# Fitting a minibinder to a Sel1 repeat protein

A tryptophan sits on one helix of our target, its broad ring flanked by positively charged lysines. Beside it runs a helical surface rich in alanine, leucine and isoleucine, bordered by glycine-containing loops. The target is a Sel1 repeat family protein from Panagrolaimus sp. PS1159, and the sequence here may be just one domain of it.

Target sequence: MGGINEAQHALGLAYEYGIGINKDCQKAAKWYEKAVKKGFIASAYKLGELYSNGLGVEKSDIKAFYHFKFGADEGDTEAMINLANSYIIADGTEKL

Starting minibinder, 86 residues: MWILRVEVEFNGERYEYVFEVEDDDEPEDLRALAMISATIKARKVNVDEELLPRIASDAGRIFSNGGRGEVRYSDNLVLRVAYEEV

Predicted structure:
């Protein structure tokens, strides 16, 4: 879980919230994705939220579901909670 | 291949991040990554928190001003940044 993926996650947060740079959720999603590829699981939760709400990416409950599921499979509690909510409201599953 | 290397040397030990640069990584993002990487590493090795804003600023400045350099803050604290092709 070295510092590279943590730094990429932090850049994603900076873009999502406009910390020291102009807010840009499309770039936030891009940097969260890079962090997930390097094993930073907390970014999977953030990606799921961006897709669920269509922030900086085209809204996709299916992609949100997969990112929440990835985080849950790796033990991320927030991703697990959001996965359960997805099943309940059927926003990220074929039941829609 | 280009890399962004950020190193904090504190109390004789070197702590570094090496980031492999991808084709779609923009210079402004790499600058921010250098600032963030330097800050995270300095904090993890217990550099005085009052220095963190300066370390972050210096990392960004080094990246923007030729992409290679160092700043010495004391006998035992050095920041080094290198943006280089390997």
């Amino acid at each position: 879980m070295g510092g590279i993926n943590e730094a990429q996650h932090a850049l994603g947060l900076a873009y999502e919230y406009g910390i020291g740079i102009n807010k840009d959720c499309q770039k936030a999603a891009k940097w969260y994705e890079k962090a997930v590829k390097k094993g930073f699981i907390a970014s999977a939760y953030k990606l799921g939220e961006l897709y669920s709400n269509g922030l900086g990416v085209e809204k996709s409950d299916i992609k949100a579901f997969y990112h929440f599921k990835f985080g849950a499979d790796e033990g991320d509690t927030e991703a697990m909670i959001n996965l359960a909510n997805s099943y309940i409201i059927a926003d990220g599953t074929e039941k829609l | 291949m280009w890399i962004l290397r950020v190193e904090v040397e504190f109390n004789g030990e070197r702590y570094e991040y090496v980031f492999e640069v991808e084709d779609d990584d923009e210079p402004e993002d790499l600058r921010a990554l250098a600032m963030i990487s330097a800050t995270i590493k300095a904090r993890k090795v217990n550099v005085d928190e009052e220095l963190l804003p300066r370390i972050a600023s210096d990392a960004g400045r080094i990246f923007s001003n030729g992409g290679r350099g160092e700043v010495r803050y004391s006998d035992n604290l050095v920041l080094r940044v290198a943006y280089e092709e390997v």

All structures and binding effects here are model predictions, so experiments might show something different.

At the start, the binder lays its first helix and second strand against the target, while its acidic residues pair with target lysines K27, K30 and K34 around that tryptophan, W31. Each trial alters the working design, meaning the best design so far.

## Trial 1: F19M, E28P and I36T

Binder F19, on the second strand, rests against target I4, Q8 and W31. In the first helix, E28 pairs with target K27, and I36 covers target A7, A10 and L11.

If these changes are made, the binder is predicted to bind far worse, so they are dropped. No reliable bound arrangement emerges. Proline may disturb the helix and threonine offers less nonpolar surface, but the effects cannot be separated.

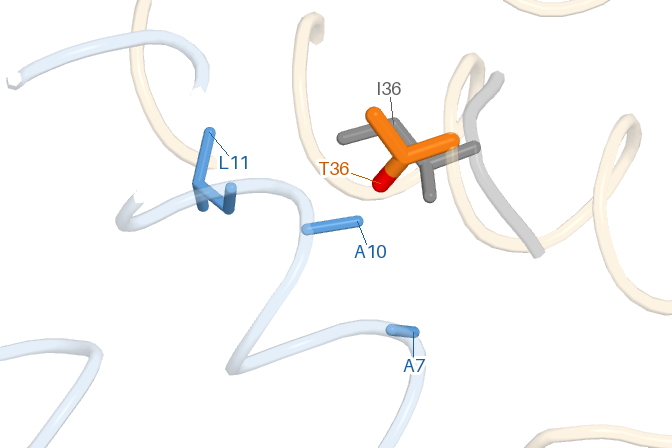
I36T beside target A7, A10 and L11, with the old side chain gray, the new one orange and target residues blue. Throughout, dashed lines are the polar contacts of just the one model drawn; the discussion ignores those that don't recur across predictions.

## Trial 2: F19Y, A32R and P53A

Binder F19 touches target I4, Q8 and W31, while A32 only grazes target L11. P53, in the binder's second helix, has no steady partner.

This variant is expected to bind about equally well, and the working design stands. Y19 keeps target I4 and W31 and hydrogen-bonds to K34, while R32 reaches target L11 and I21. Binder K44 loses its salt bridge to target E6, so gains and losses may cancel.

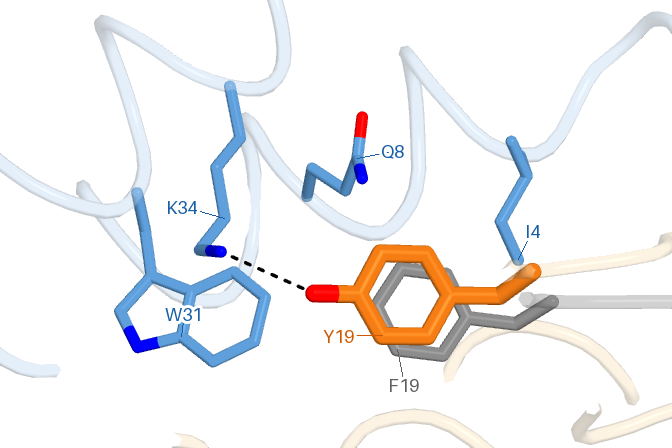
F19Y with target I4, Q8, W31 and K34.

## Trial 3: F19L, D29P and K44L

Binder D29, in the first helix, hydrogen-bonds to target Y15 and W31 and pairs with K27. F19 also touches target W31, and loop residue K44 pairs with target E6.

The variant's predicted grip loosens greatly, and it is set aside with no dependable pose. Proline cannot replace aspartate's polar bonds and may distort the helix, making D29P a plausible cause, though either leucine could contribute.

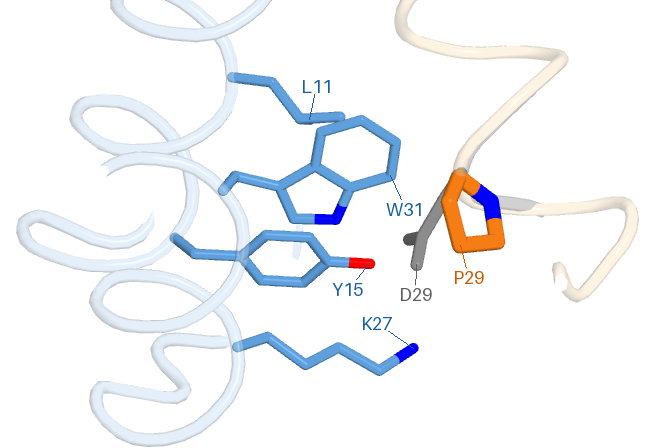
D29P laid onto the earlier design's pose, near target L11, Y15, K27 and W31.

## Trial 4: Y17W

Binder Y17, on the second strand, lies against target G3.

The Y17W variant keeps about the same predicted affinity and is not adopted. The larger ring spreads over target G2, G3 and A7. There seems to be room for it, but the wider contact brings no evident benefit.

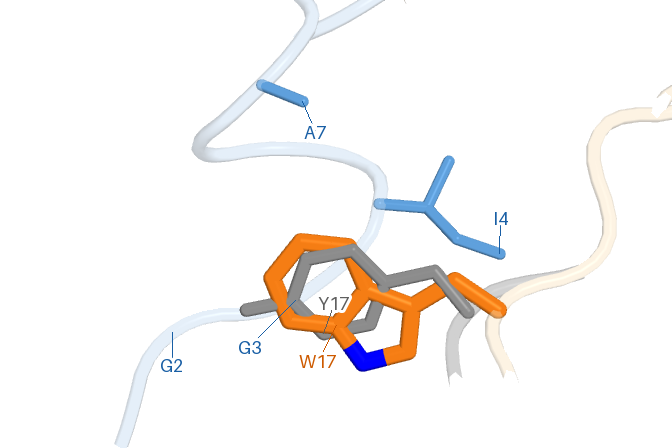
Y17W with target G2, G3, I4 and A7.

## Trial 5: E22D

Binder E22 reaches from a loop to form a salt bridge with target K34.

Predicted affinity shows no real departure from the working design, which retains E22. Aspartate makes the same bridge, and binder D25 settles against target W31. The loop can probably deliver the charge with either side chain length.

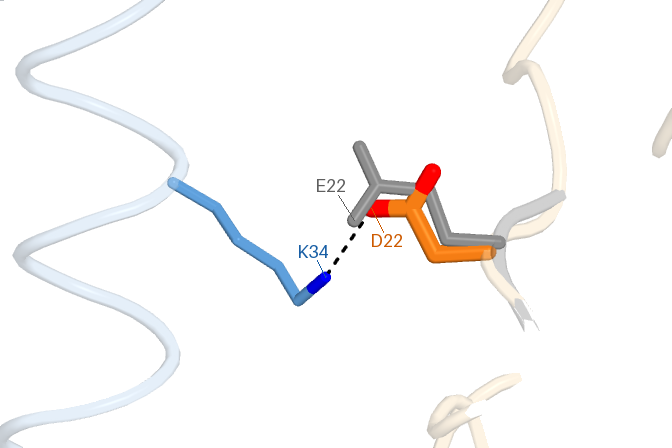
E22D beside target K34.

## Trial 6: E26N, E28D and D29N

All three binder acids pair with target K27, and D29 also bonds to target Y15 and W31.

Together, these changes sharply decrease the binder's computed affinity and are discarded. The variant finds no convincing placement. Removing two negative charges and shortening the remaining acid probably undermines the pairing with target K27, although no single change can be blamed.

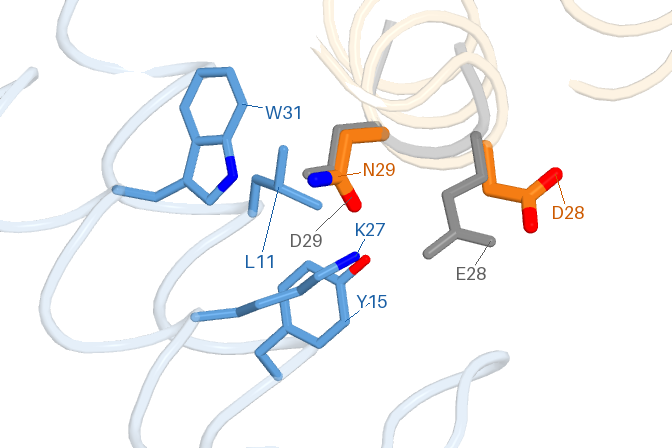
D29N and E28D laid onto the earlier design's pose, with target L11, Y15, K27 and W31.

## Trial 7: V18Y

Binder V18, on the second strand, only brushes target I4.

With V18Y, the binder is expected to bind about as well as before, so valine stays. Tyrosine makes the same glancing contact. Neighboring side chains on a strand point opposite ways, so this one probably faces away from the surface that binder Y17 and F19 meet.

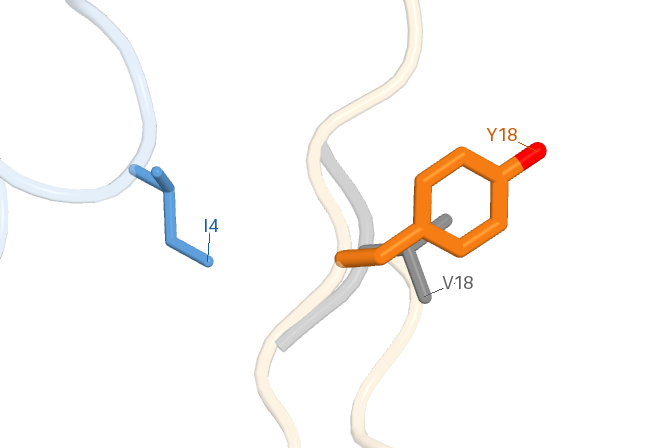
V18Y near target I4.

## Trial 8: I40M, R43M and A56V

Binder I40, in the first helix, sits against target E6 and A7. Neither nearby R43 nor A56, in the second helix, steadily touches the target.

This variant is predicted to bind far better, and it becomes the working design. The binder shifts: M40 adds target G2, V56 meets target A14, G20 and I21, and M43 has no lasting contact. Binder S37 now hydrogen-bonds to the backbone of target G2, while D25 and D29 gain packing against target W31 and L11, respectively. In exchange, binder Y17, E22 and I36 let go of target G3, K34 and L11, respectively.

Methionine's reach and valine's added nonpolar bulk may seat both helices better, but the credit belongs to the set.

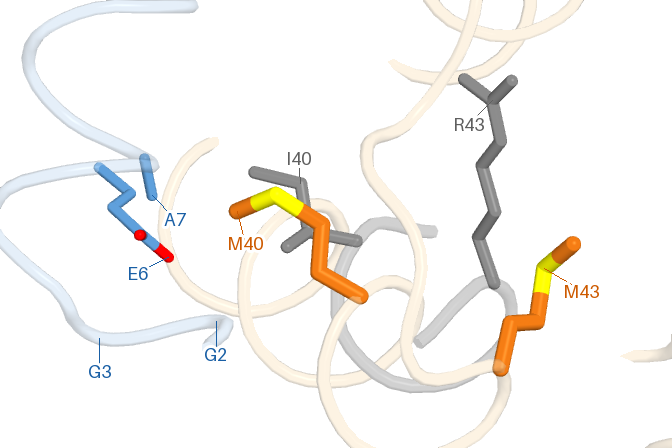
I40M and R43M with target G2, G3, E6 and A7.

## Trial 9: L33E, M40L and V45E

Binder L33, in the first helix, nestles among target A7, Q8, L11 and W31. M40 covers target G2, E6 and A7, and loop residue V45 skims target M1.

The modelled grip loosens drastically, and the changes are rejected. No trustworthy pose remains. Burying a charge at position 33 is a likely cost, though leucine's shorter reach at 40 or the new acid at 45 may also matter.

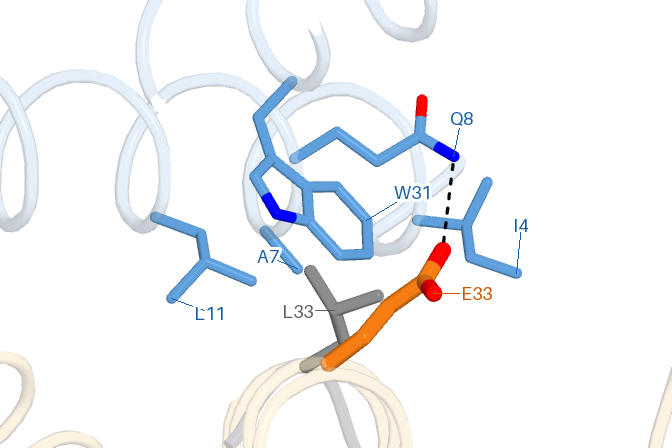
L33E among target I4, A7, Q8, L11 and W31.

## Trial 10: P53A

In the working design's pose, binder P53 in the second helix touches target I19.

The P53A variant gains predicted affinity and is carried forward. Alanine keeps the contact, and binder E49 now meets target I19 too. Replacing proline may let the helix settle more comfortably against this loop. The same change came with no gain in trial 2, perhaps because the position had no steady contact then, or because its companions masked the effect.

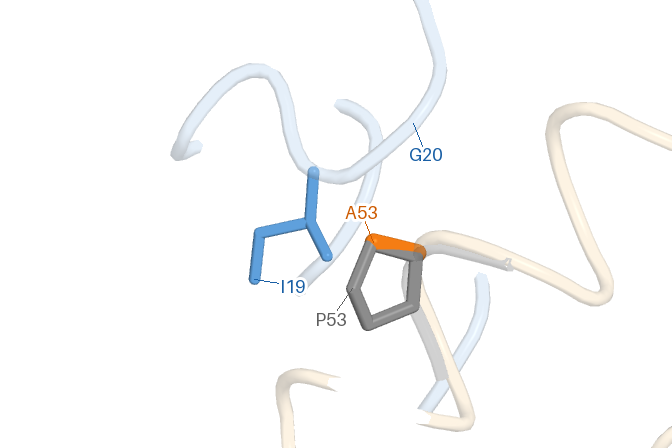
P53A beside target I19 and G20.

## Trial 11: A32R

Binder A32, in the first helix, makes only slight contact with target L11.

Computed affinity is about level with the working design, so alanine remains. As in trial 2, arginine lies against target L11 and I21. The cost of confining a flexible, charged side chain on a nonpolar patch may offset the extra packing.

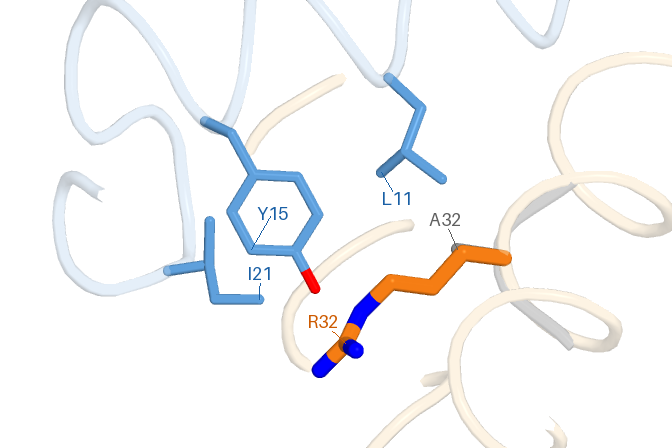
A32R with target L11, Y15 and I21.

## Trial 12: S57A, S64A and L79V

Binder S57, in the second helix, rests on target G20. S64 in that helix and L79 on the fourth strand have no regular target partners.

These changes leave the binder's predicted affinity essentially unaltered and are not kept. A57 scarcely reaches target G20, and binder D25 loses target K30, W31 and K34. Meanwhile, binder E26 pairs with target K30 and D29 gains a hydrogen bond to target W31, so neighboring acids may cover for one another.

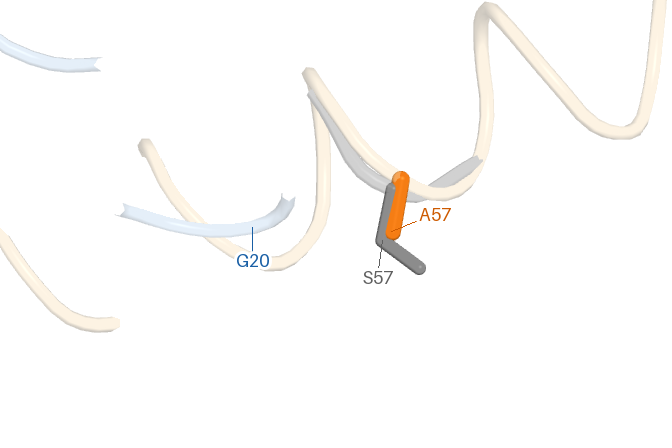
S57A beside target G20.

## Trial 13: K44R, N46G and V56A

In a binder loop, K44 grazes target M1 and N46 lies against it. V56 contacts target I21.

If these changes are made, the binder is expected to bind far worse, so the working design stands. The pose shifts, and G46 and A56 lack steady contacts. Binder S37, M40 and K41 all lose target G2, although R44 pairs with target E6 and binder Y17 and F19 gain packing. This fits the idea that V56 supports the pose reached in trial 8, without isolating it from the loop changes.

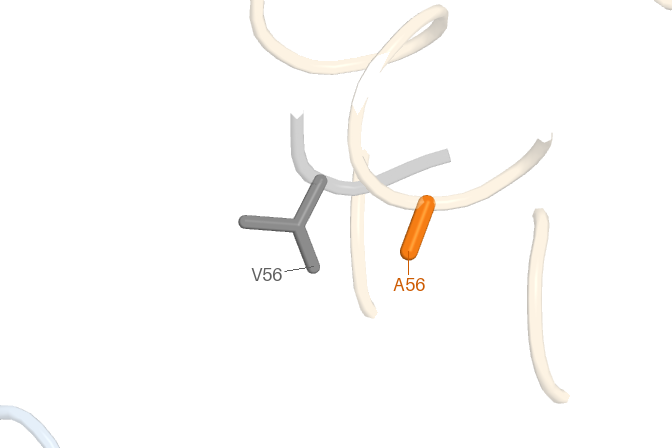
V56A, with the old binder laid onto the new pose.

## Trial 14: D25H, V45T and L52N

Binder D25 pairs with target K30 and K34 and leans on W31. V45 brushes target M1, while L52, in the second helix, touches target A10 and I19.

The variant is predicted to bind much more weakly and is dropped. H25 touches target W31 and K34 but forms no salt bridges, T45 has no steady contact, and N52 hardly reaches target A10. Binder D29, L33 and S37 also lose their links to target K27, L11 and G2, respectively. Lost charge pairing and lost nonpolar packing may both contribute.

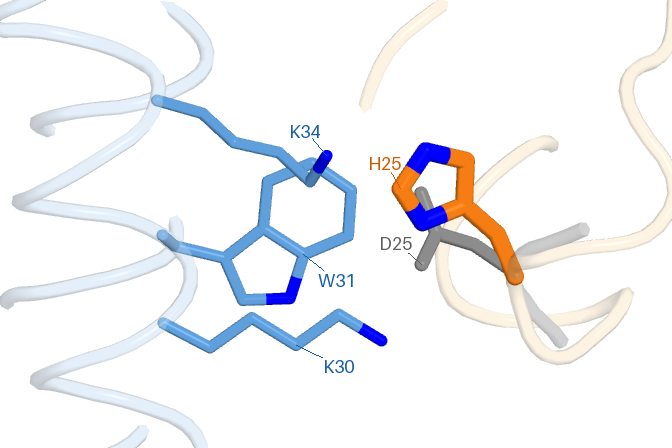
D25H with target K30, W31 and K34.

## Trial 15: D29W

Binder D29 fits against target L11, Y15 and W31, with a hydrogen bond to Y15 and a salt bridge to K27.

The predicted grip of the D29W variant loosens severely, and aspartate stays. No credible bound pose is found, and here a single change is responsible. Tryptophan removes the charge and is probably too bulky for a spot that suits a short acid.

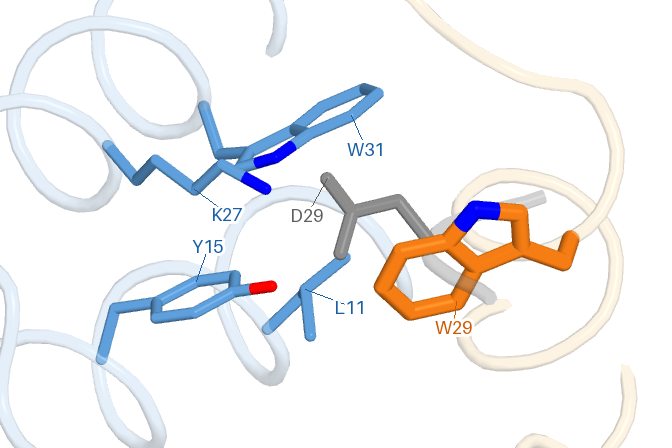
D29W laid onto the earlier design's pose, among target L11, Y15, K27 and W31.

## Trial 16: L33Q

Binder L33 contacts target A7, Q8, L11 and W31.

The L33Q variant roughly keeps its modelled affinity, and the working design retains leucine. Glutamine lies against target I4, Q8 and W31 and hydrogen-bonds to Q8, which may repay the lost nonpolar contact. Nearby, binder F19 gains target I4, and binder A32 picks up target L11 as D29 releases it.

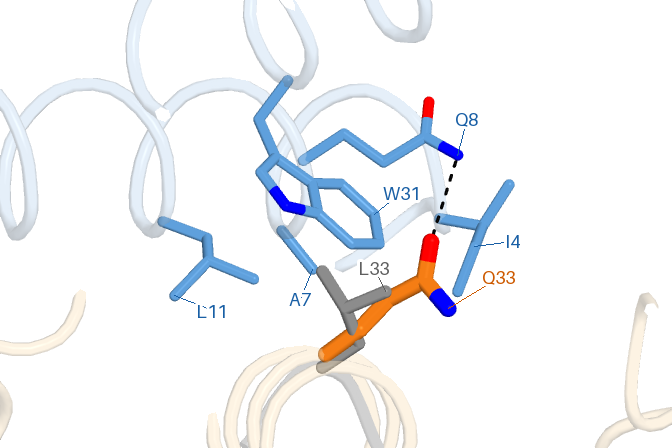
L33Q among target I4, A7, Q8, L11 and W31.

## Trial 17: D23K, K41D and E49H

Binder loop residue D23 lightly touches target K34. K41, in the first helix, lies against target G2, and E49, in the second, against target I19.

These changes decrease the binder's predicted affinity and are left out. K23 has no steady contact, D41 only skims target M1 and G2, and H49 keeps target I19. Reduced packing at 41 or a positive charge near the target's lysines could explain the decline.

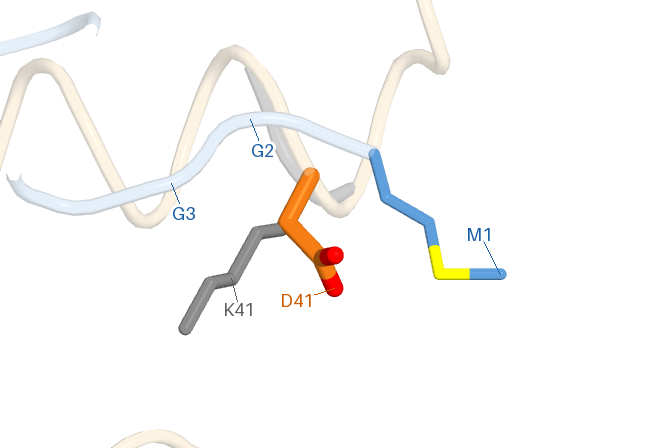
K41D beside target M1, G2 and G3.

## The final design

The best design overall comes from trial 10. It carries I40M, R43M, P53A and A56V, and is predicted to bind far better than the start, with a confidently modelled interface.

Final sequence: MWILRVEVEFNGERYEYVFEVEDDDEPEDLRALAMISATMKAMKVNVDEELLARIVSDAGRIFSNGGRGEVRYSDNLVLRVAYEEV

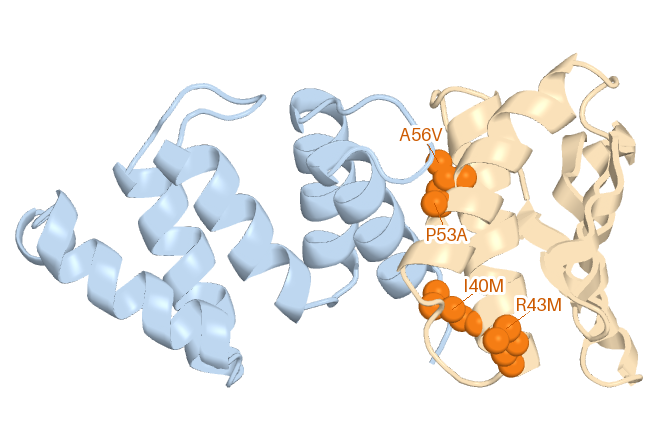
The final complex, with the target pale blue, the binder pale orange and side chains that differ from the start as orange spheres.

## What this target wants from a binder

The predictions favor acids around target W31: binder D25 facing target K30 and K34, and binder E26 and D29 facing target K27. The case is strongest for aspartate at 29, which also bonds to target Y15. Every variant replacing it fares far worse, though only D29W tests it alone.

Along the first helix, they favor uncharged packing from binder L33, I36 and M40 around target A7, with glutamine tolerated at 33. Binder S37 supplies a hydrogen bond to the backbone of target G2, and K41 lays a long side chain against the same residue.

In the second helix, they favor nonpolar L52, A53 and V56 against the target loop from I19 to I21, flanked by binder E49 and S57. The preference for alanine over proline at 53 rests on a single change, whereas support for M40, L52 and V56 comes from grouped changes.

Extra bulk at binder positions 17, 18 or 32 brings no predicted gain. The predictions argue against a large ring at 29 and, more tentatively, against prolines early in the first helix, removing charge from the acidic cluster, burying an acid at 33, or making the nonpolar contacts at 36, 52 and 56 smaller or more polar.